# Side-chain swaps in a minibinder against HU-beta

A phenylalanine partway along a helix, with methionine and isoleucine neighbors, marks the site on DNA-binding protein HU-beta from the Terrabacteria group. A 71-residue minibinder lies across this region, using mainly its first two helices. All structures and binding effects here are computed and have not been tested experimentally.

Target: MTKKELSEKLSVEFGSTKSEAEKMINFIFEEMTDALVKKDEVSIAGFGKFVTSERAARDGVNPATGAKIKIPATTVAKFKVAKQLKDAVAK

Starting binder: MSAETLRKFLDFVIKILRRAKRKGKSEKALRTLFLLIEIIEAIVAARDPDSPELKQIVRDYKDEAERIINS

Co-folded model of the target and the binder:
């Protein structure tokens, strides 16, 4: 399911326009993105927690040339599933 | 997040909730709109955890949403 498809479903469910539903959904994801960029966590009760995790710099190899390279430290986004959602999916 | 931005978004959600209520949308649909407010509450708590102003804004809008749903 895409954001566009979700927006269409919400517009039908609420009787709003597609544009109104898109604005609501886009705002939520933009604000969540901004929080994660600042390395804040976003916890949604019953659903899960969006977090960041640090990955240390390391040595690697360029697969095309075999040359040694430095892989810089990076931050990754992760989703930790809440128990309620795990249980719902496991049925 | 600024208080102005938060109020503008929550005003927008409340407008849609009132319209859904007037159209006789199901309680499930109204509670889904309420869930959007709760998601923004979680984001505000993450971005601005020590802002009593932003917390009060969200509380006021949640109270208004509950009044609309239960009216």
């Amino acid at each position: 399911m895409t954001k566009k498809e979700l927006s269409e479903k919400l517009s039908v469910e609420f009787g709003s326009t597609k544009s109104e539903a898109e604005k609501m959904i886009n705002f939520i994801f933009e604000e969540m993105t901004d929080a994660l960029v600042k390395k804040d966590e976003v916890s949604i009760a019953g659903f899960g927690k969006f977090v960041t995790s640090e990955r240390a710099a390391r040595d690697g190899v360029n697969p095309a040339t075999g040359a040694k390279i430095k892989i810089p430290a990076t931050t990754v986004a992760k989703f930790k599933v809440a128990k309620q959602l795990k249980d719902a999916v496991a049925k | 997040m600024s208080a102005e931005t938060l109020r503008k978004f929550l005003d927008f959600v409340i407008k849609i909730l009132r319209r859904a209520k007037r159209k006789g949308k199901s309680e499930k649909a109204l509670r889904t709109l309420f869930l959007l407010i709760e998601i923004i509450e979680a984001i505000v708590a993450a971005r601005d955890p020590d802002s009593p102003e932003l917390k009060q804004i969200v509380r006021d809008y949640k109270d208004e949403a509950e009044r609309i749903i239960n009216s």

Each variant is built on, and compared with, the working design, meaning the best one up to that point. Swaps are always in the binder, and target residues are labeled as such.

## 1. I43V

I43, in binder helix 2, rests against target I28, E31 and M32. Introducing I43V lowers the predicted affinity, so the starting binder remains the working design. The variant has no reliable modeled placement. Valine is one carbon shorter and may leave this largely nonpolar patch underfilled.

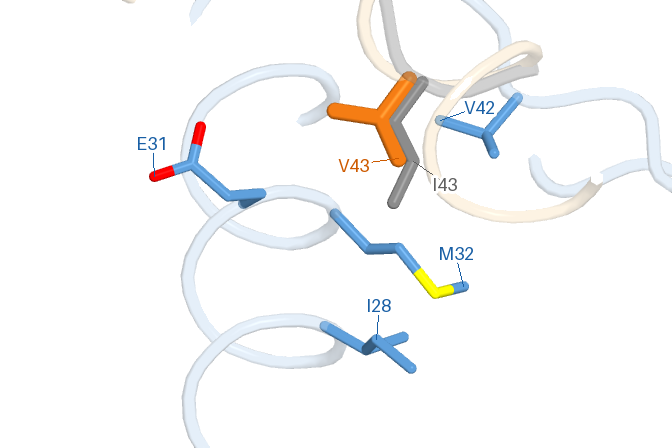
I43V near target I28, E31 and M32, with the old side chain in gray, the new one in orange and target residues in blue. The close-ups each come from a single predicted structure, whose polar contacts are dashed; only those that persist from model to model count as bonds in the text.

## 2. A29S

A29, early in helix 2, touches target E13. Following A29S, the binder is expected to bind less tightly, and alanine stays. The docking is too uncertain to show what the added hydroxyl does. Serine favors helices less than alanine, a possible cost in this background.

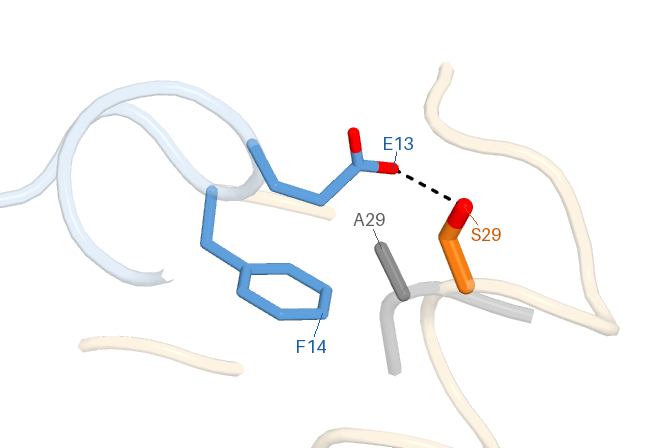
A29S beside target E13 and F14.

## 3. K23N + I43H

K23 in helix 1 hydrogen-bonds to the backbone of target G15, and I43 covers target I28, E31 and M32. Following both swaps, the complex shows severely impaired predicted binding, and neither is kept. No dependable arrangement emerges. Asparagine may fall short of the backbone, while histidine brings a polar ring to a greasy patch.

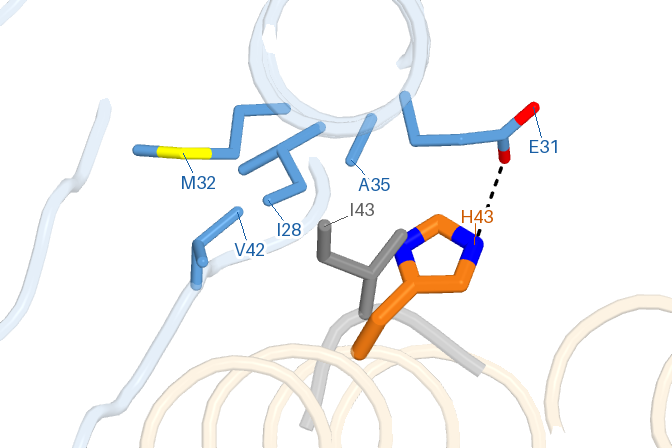
I43H among target I28, E31, M32 and A35.

## 4. R47H

R47 in helix 2 forms salt bridges with target E31 and D34, touches target A35 and sits near the like charge of target K38. With R47H, predicted binding goes down sharply, and arginine stays. The new contacts are unresolved, but a short, mostly neutral histidine is probably a poor partner for the acidic pair.

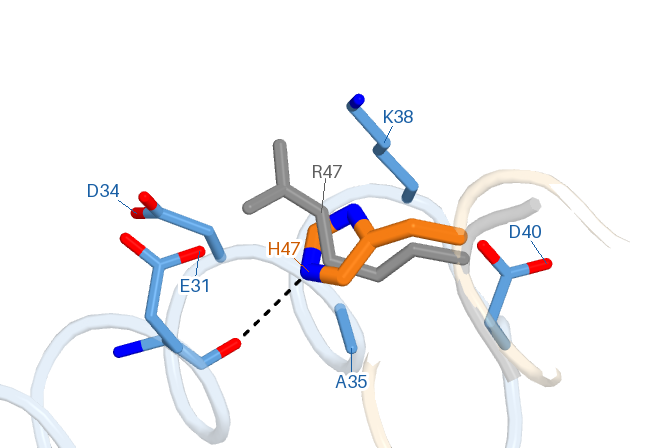
R47H facing target E31, D34, A35 and K38.

## 5. I16L + R19L + L36V + I43F

In helix 1, I16 touches target E20 and M24, and R19 pairs with that glutamate. In helix 2, L36 meets target M24 and I28, and I43 meets target I28, E31 and M32. Introducing these swaps greatly lowers the predicted affinity, and the set is dropped. The binder finds no convincing position. A lost charge pair, a smaller residue at 36 and a bulky ring at 43 could each contribute.

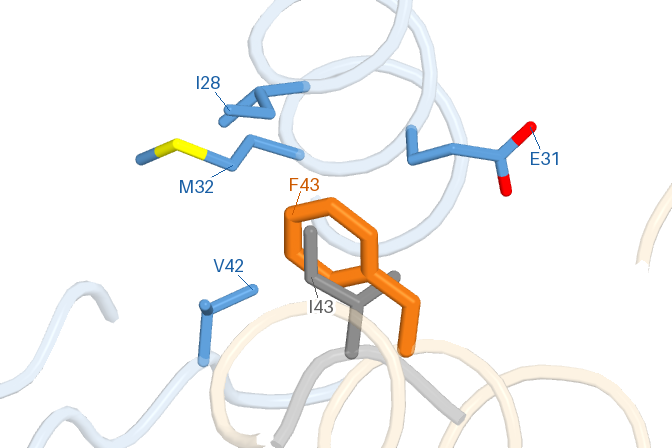
I43F near target I28, E31 and M32.

## 6. I16T + L33W

I16 lies against target E20 and M24, and L33 of helix 2 against target F14 and M24. Following the two swaps, the binder is predicted to hold the target less tightly, and the working design stands. Its placement is uncertain. Tryptophan may crowd target F14, though its effect cannot be separated from the threonine's.

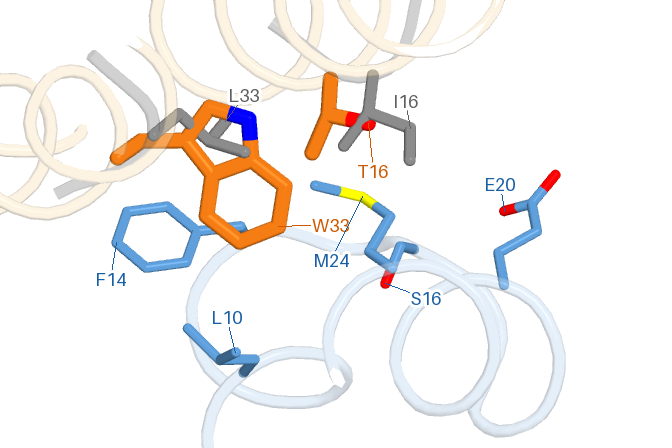
I16T and L33W around target F14, E20 and M24.

## 7. I40M + R47V

I40 in helix 2 contacts target F27 and I28, while R47 bridges target E31 and D34. Following this pair, the complex shows impaired modeled binding, so both are set aside. No trustworthy contacts can be read. Valine cannot form salt bridges, and flexible methionine may fit less snugly than isoleucine.

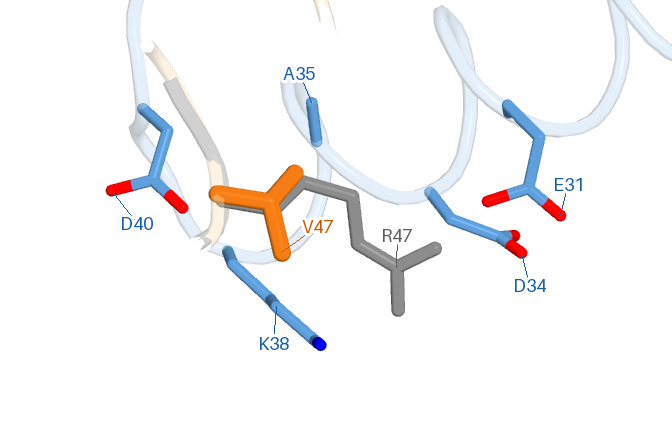
R47V opposite target E31, D34 and A35.

## 8. R47E

R47 faces the acidic target E31 and D34, with target K38 nearby. On reversing its charge with R47E, predicted binding goes down, and the swap is discarded. The geometry is unsettled, but repulsion from the two acids plausibly outweighs any attraction to the lysine. Charge alone does not explain why histidine fares worse still.

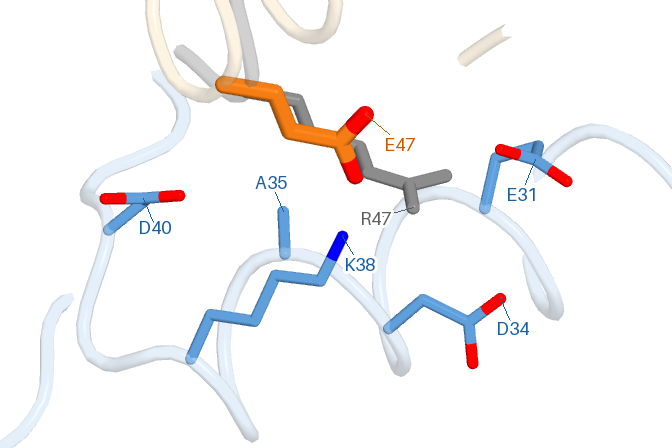
R47E near target E31, D34 and K38.

## 9. F9W + I39L + I40L + R47G

F9 in helix 1 touches target M24 and F27. In helix 2, I39 touches target I28, I40 touches target F27 and I28, and R47 pairs with target E31 and D34. Introducing the four swaps lowers the predicted affinity, and none is retained. The complex is poorly defined. Glycine gives up the salt bridges and may loosen the helix, obscuring what the hydrophobic swaps do.

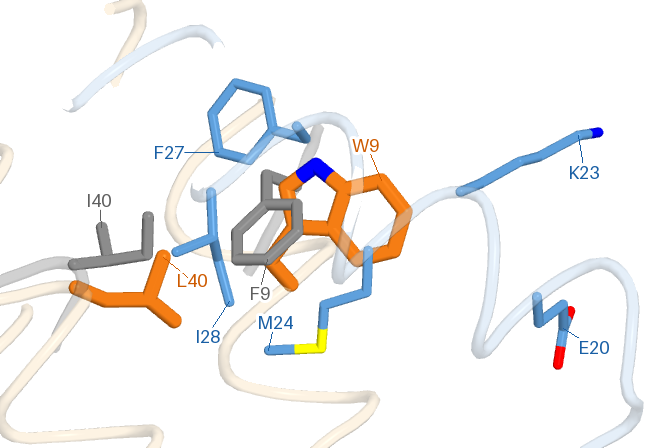
F9W and I40L around target M24, F27 and I28.

## 10. F9M + A29G + L33M + I40V

F9, L33 and I40 together cover target F14, M24, F27 and I28, while A29 touches target E13. Following these swaps, the binder is expected to bind far less tightly, and the starting sequence stays. The model gives no firm docking. Losing an aromatic ring and trimming positions 29 and 40 may thin the nonpolar face too much.

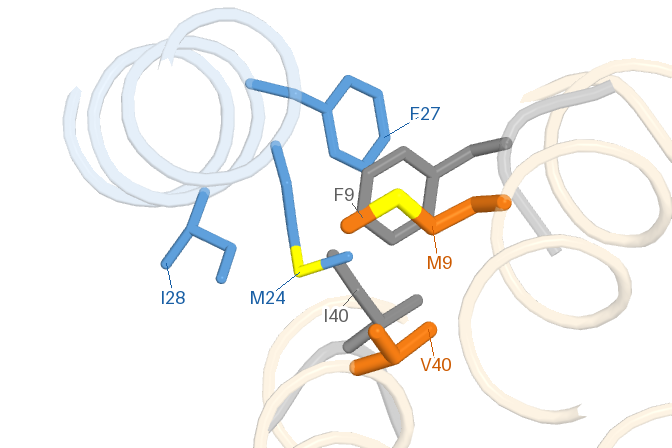
F9M and I40V beside target M24, F27 and I28.

## 11. I16T + A29S + L36M + R47K

I16 contacts target E20 and M24, A29 contacts target E13, L36 contacts target M24 and I28, and R47 bridges target E31 and D34. Following all four swaps, the complex shows improved predicted binding and becomes the working design.

T16 now touches target F14, S29 hydrogen-bonds to target E13, and M36 reaches target L10. K47 preserves the salt bridges without the close approach to target K38. Elsewhere, binder F9 gains target I28, and binder K15 takes over from R19 as the partner of target E20. Deeper nonpolar reach and less repulsion may both help, but no swap is isolated. A29S is unfavorable alone, so its effect may depend on its companions.

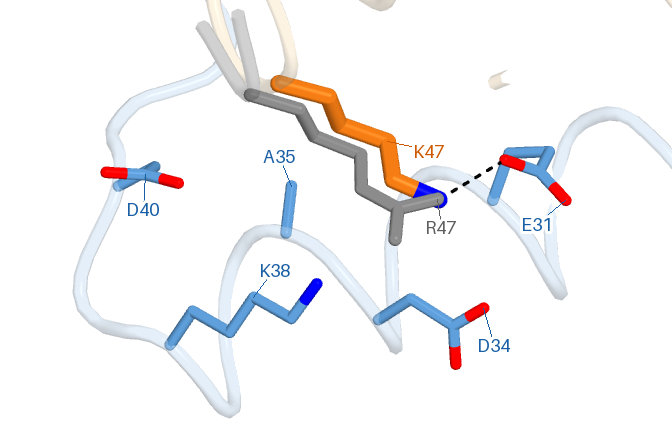
R47K facing target E31, D34, A35 and K38.

## 12. L33V + I43F

L33 now rests on target F14, and I43 on target I28, E31 and M32. With L33V + I43F, predicted binding goes down steeply, and both are rejected. No credible binding mode appears. Valine may withdraw from the target's ring, while phenylalanine may be too wide for position 43.

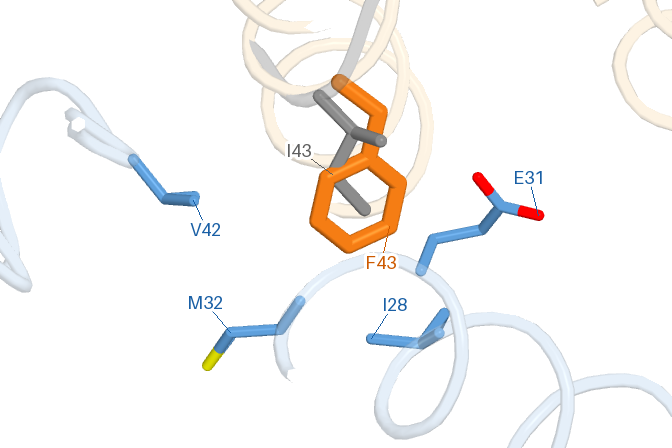
I43F against target I28, E31 and M32.

## 13. F12L + L35F

F12 in helix 1 touches target S16, E20 and M24, whereas L35 in helix 2 has no lasting target contact. Introducing F12L + L35F raises the predicted affinity, and both enter the working design.

L12 keeps target E20 and M24, and F35 reaches target I44 on a strand. Binder V13 and T16 settle against target M24, and binder R19 trades a hydrogen bond to the backbone of target F14 for its earlier salt bridge with target E20. The smaller leucine may let helix 1 sit closer while the new ring widens the nonpolar interface.

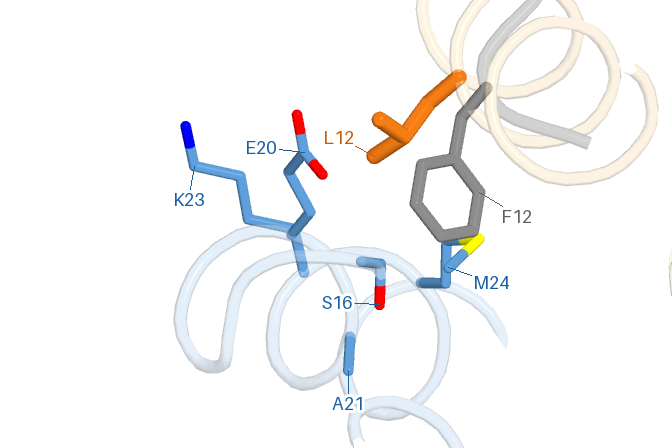
F12L near target S16, E20, K23 and M24.

## 14. F35L + M36F

F35 touches target I44, and M36 now spans target L10, M24 and I28. Following these swaps, the binder is predicted to bind less tightly, so F35 and M36 stay. L35 loses the strand contact. F36 keeps the methionine's partners and adds target I25, but binder V13 leaves target M24. The extra contact apparently does not offset the losses, or the rigid ring fits less comfortably.

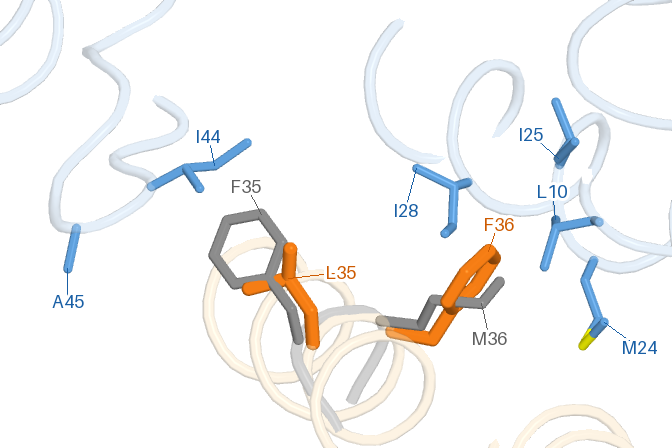
F35L and M36F among target L10, M24, I25, I28 and I44.

## 15. L33F + I43M

L33 contacts target F14, and I43 contacts target I28, E31 and M32. Following this pair, the complex shows greatly impaired computed binding, and the working design is unchanged. The binder's position is indeterminate. Both replacements are hydrophobic, which suggests that shape matters at one or both sites.

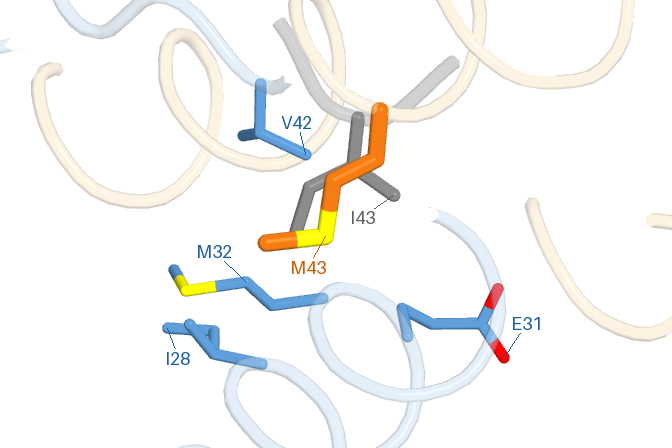
I43M beside target I28, E31 and M32.

## 16. T5D + L12K + F35W + K47H

T5 in helix 1 touches target F27, L12 touches target E20 and M24, F35 meets target I44, and K47 bridges target E31 and D34. With these four swaps, predicted binding goes down, and none carries forward.

D5 and W35 keep the old partners, but K12 retains only target M24. H47 hydrogen-bonds to target E31 and touches target D34 and A35 without forming salt bridges. Binder V13 and T16 leave target M24, and binder R19 loses target E20. Weaker charge pairing and a looser helix 1 are plausible causes.

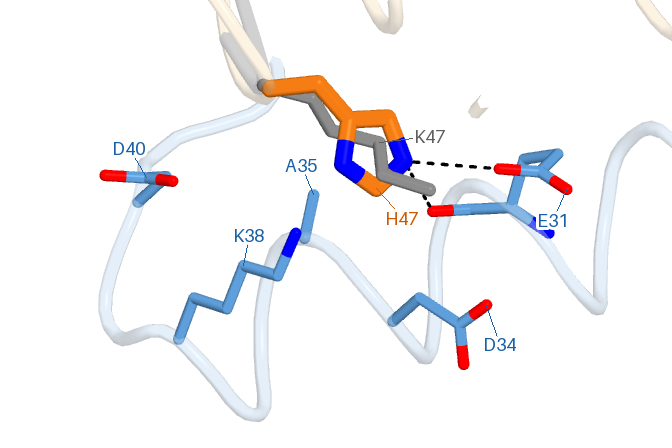
K47H near target E31, D34 and A35.

## 17. T5R + K23R

T5 rests on target F27, while K23 now only grazes target G15. Introducing T5R + K23R raises the predicted affinity, giving a new working design. R5 keeps the ring contact and adds a salt bridge to target E31, although binder M1 leaves target F27. R23 merely brushes target F14 and G15. The new charge pair is the likelier source of the gain, but the swaps are not tested separately.

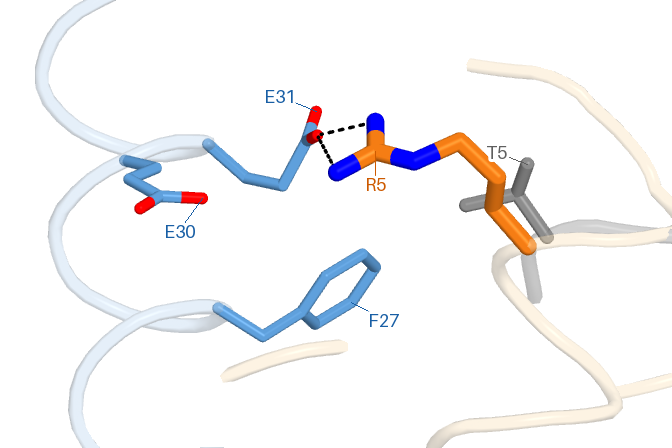
T5R beside target F27, E30 and E31.

## 18. A20G

A20 in helix 1 lies against target F14. With A20G, predicted binding goes up, and glycine joins the working design. G20 hardly reaches the ring. Binder K25, in the adjoining loop, gains contact with it while binder T32 loses contact, and binder R19 gives up a hydrogen bond to the backbone of target G15. Removing the methyl may let the ring settle differently, though the contacts do not clearly explain the gain.

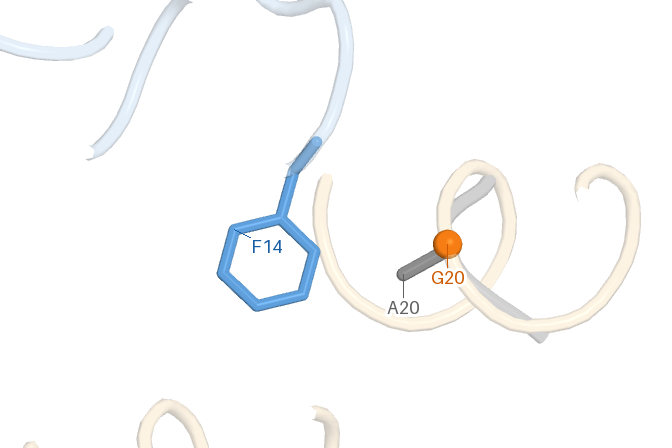
A20G next to target F14.

## 19. F9L + R19F + L30W + I43H

F9 covers target M24, F27 and I28, and R19 touches target F14 and G15 while pairing with target E20. In helix 2, L30 skims target F14, and I43 meets target E31 and M32. Introducing these swaps sharply lowers the predicted affinity, and all are dropped. No reliable structure results. A smaller residue at 9, a lost salt bridge, bulk at 30 and polarity at 43 are all possible causes.

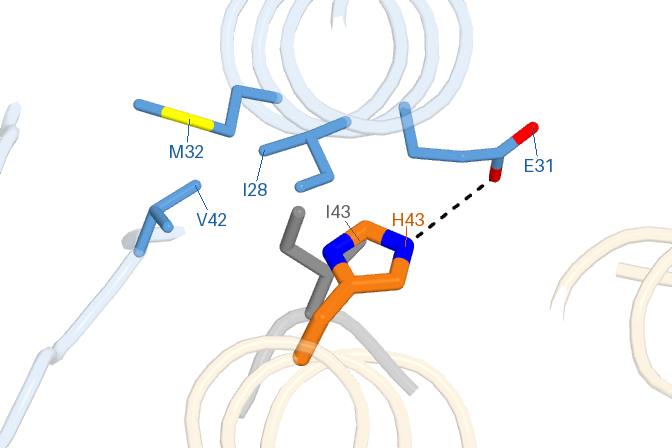
I43H near target I28, E31 and M32.

## The resulting design

Variant 18 is the best overall, with a confidently modeled interface and far better predicted binding than the start. It carries T5R + F12L + I16T + A20G + K23R + A29S + L35F + L36M + R47K.

Final binder: MSAERLRKFLDLVIKTLRRGKRRGKSEKSLRTLFFMIEIIEAIVAAKDPDSPELKQIVRDYKDEAERIINS

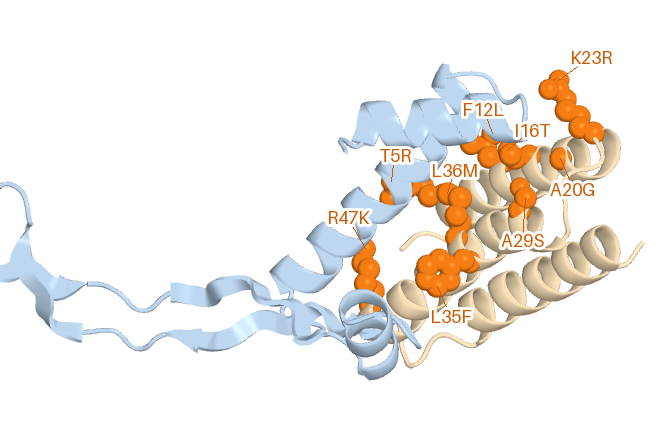
The final complex, with the target in pale blue, the binder in pale orange and side chains that differ from the start as orange spheres.

## What this target wants

The predictions favor a continuous nonpolar face over target M24, F27 and I28, supplied by binder F9, L12, V13, M36 and I40. Flexible M36 extends it to target L10, while F35 and I39 reach target I44. Binder I43 suits the patch by target M32: valine is worse alone, and every variant with histidine, phenylalanine or methionine there is far worse, though each includes other swaps.

Around target F14, the models favor leucine at binder position 33, threonine at 16 and glycine at 20. Binder S29 offers target E13 a hydrogen bond, but appears in an improved design only alongside other swaps.

At the acidic rim, the predictions favor long, positive side chains. Binder R5 and K47 pair with target E31, K47 also with target D34, K15 and R19 with target E20, and K25 with target E13. They argue against neutral or acidic residues at binder position 47, against reshaping positions 33 and 43, and against assuming that a larger side chain with an extra contact makes a better fit.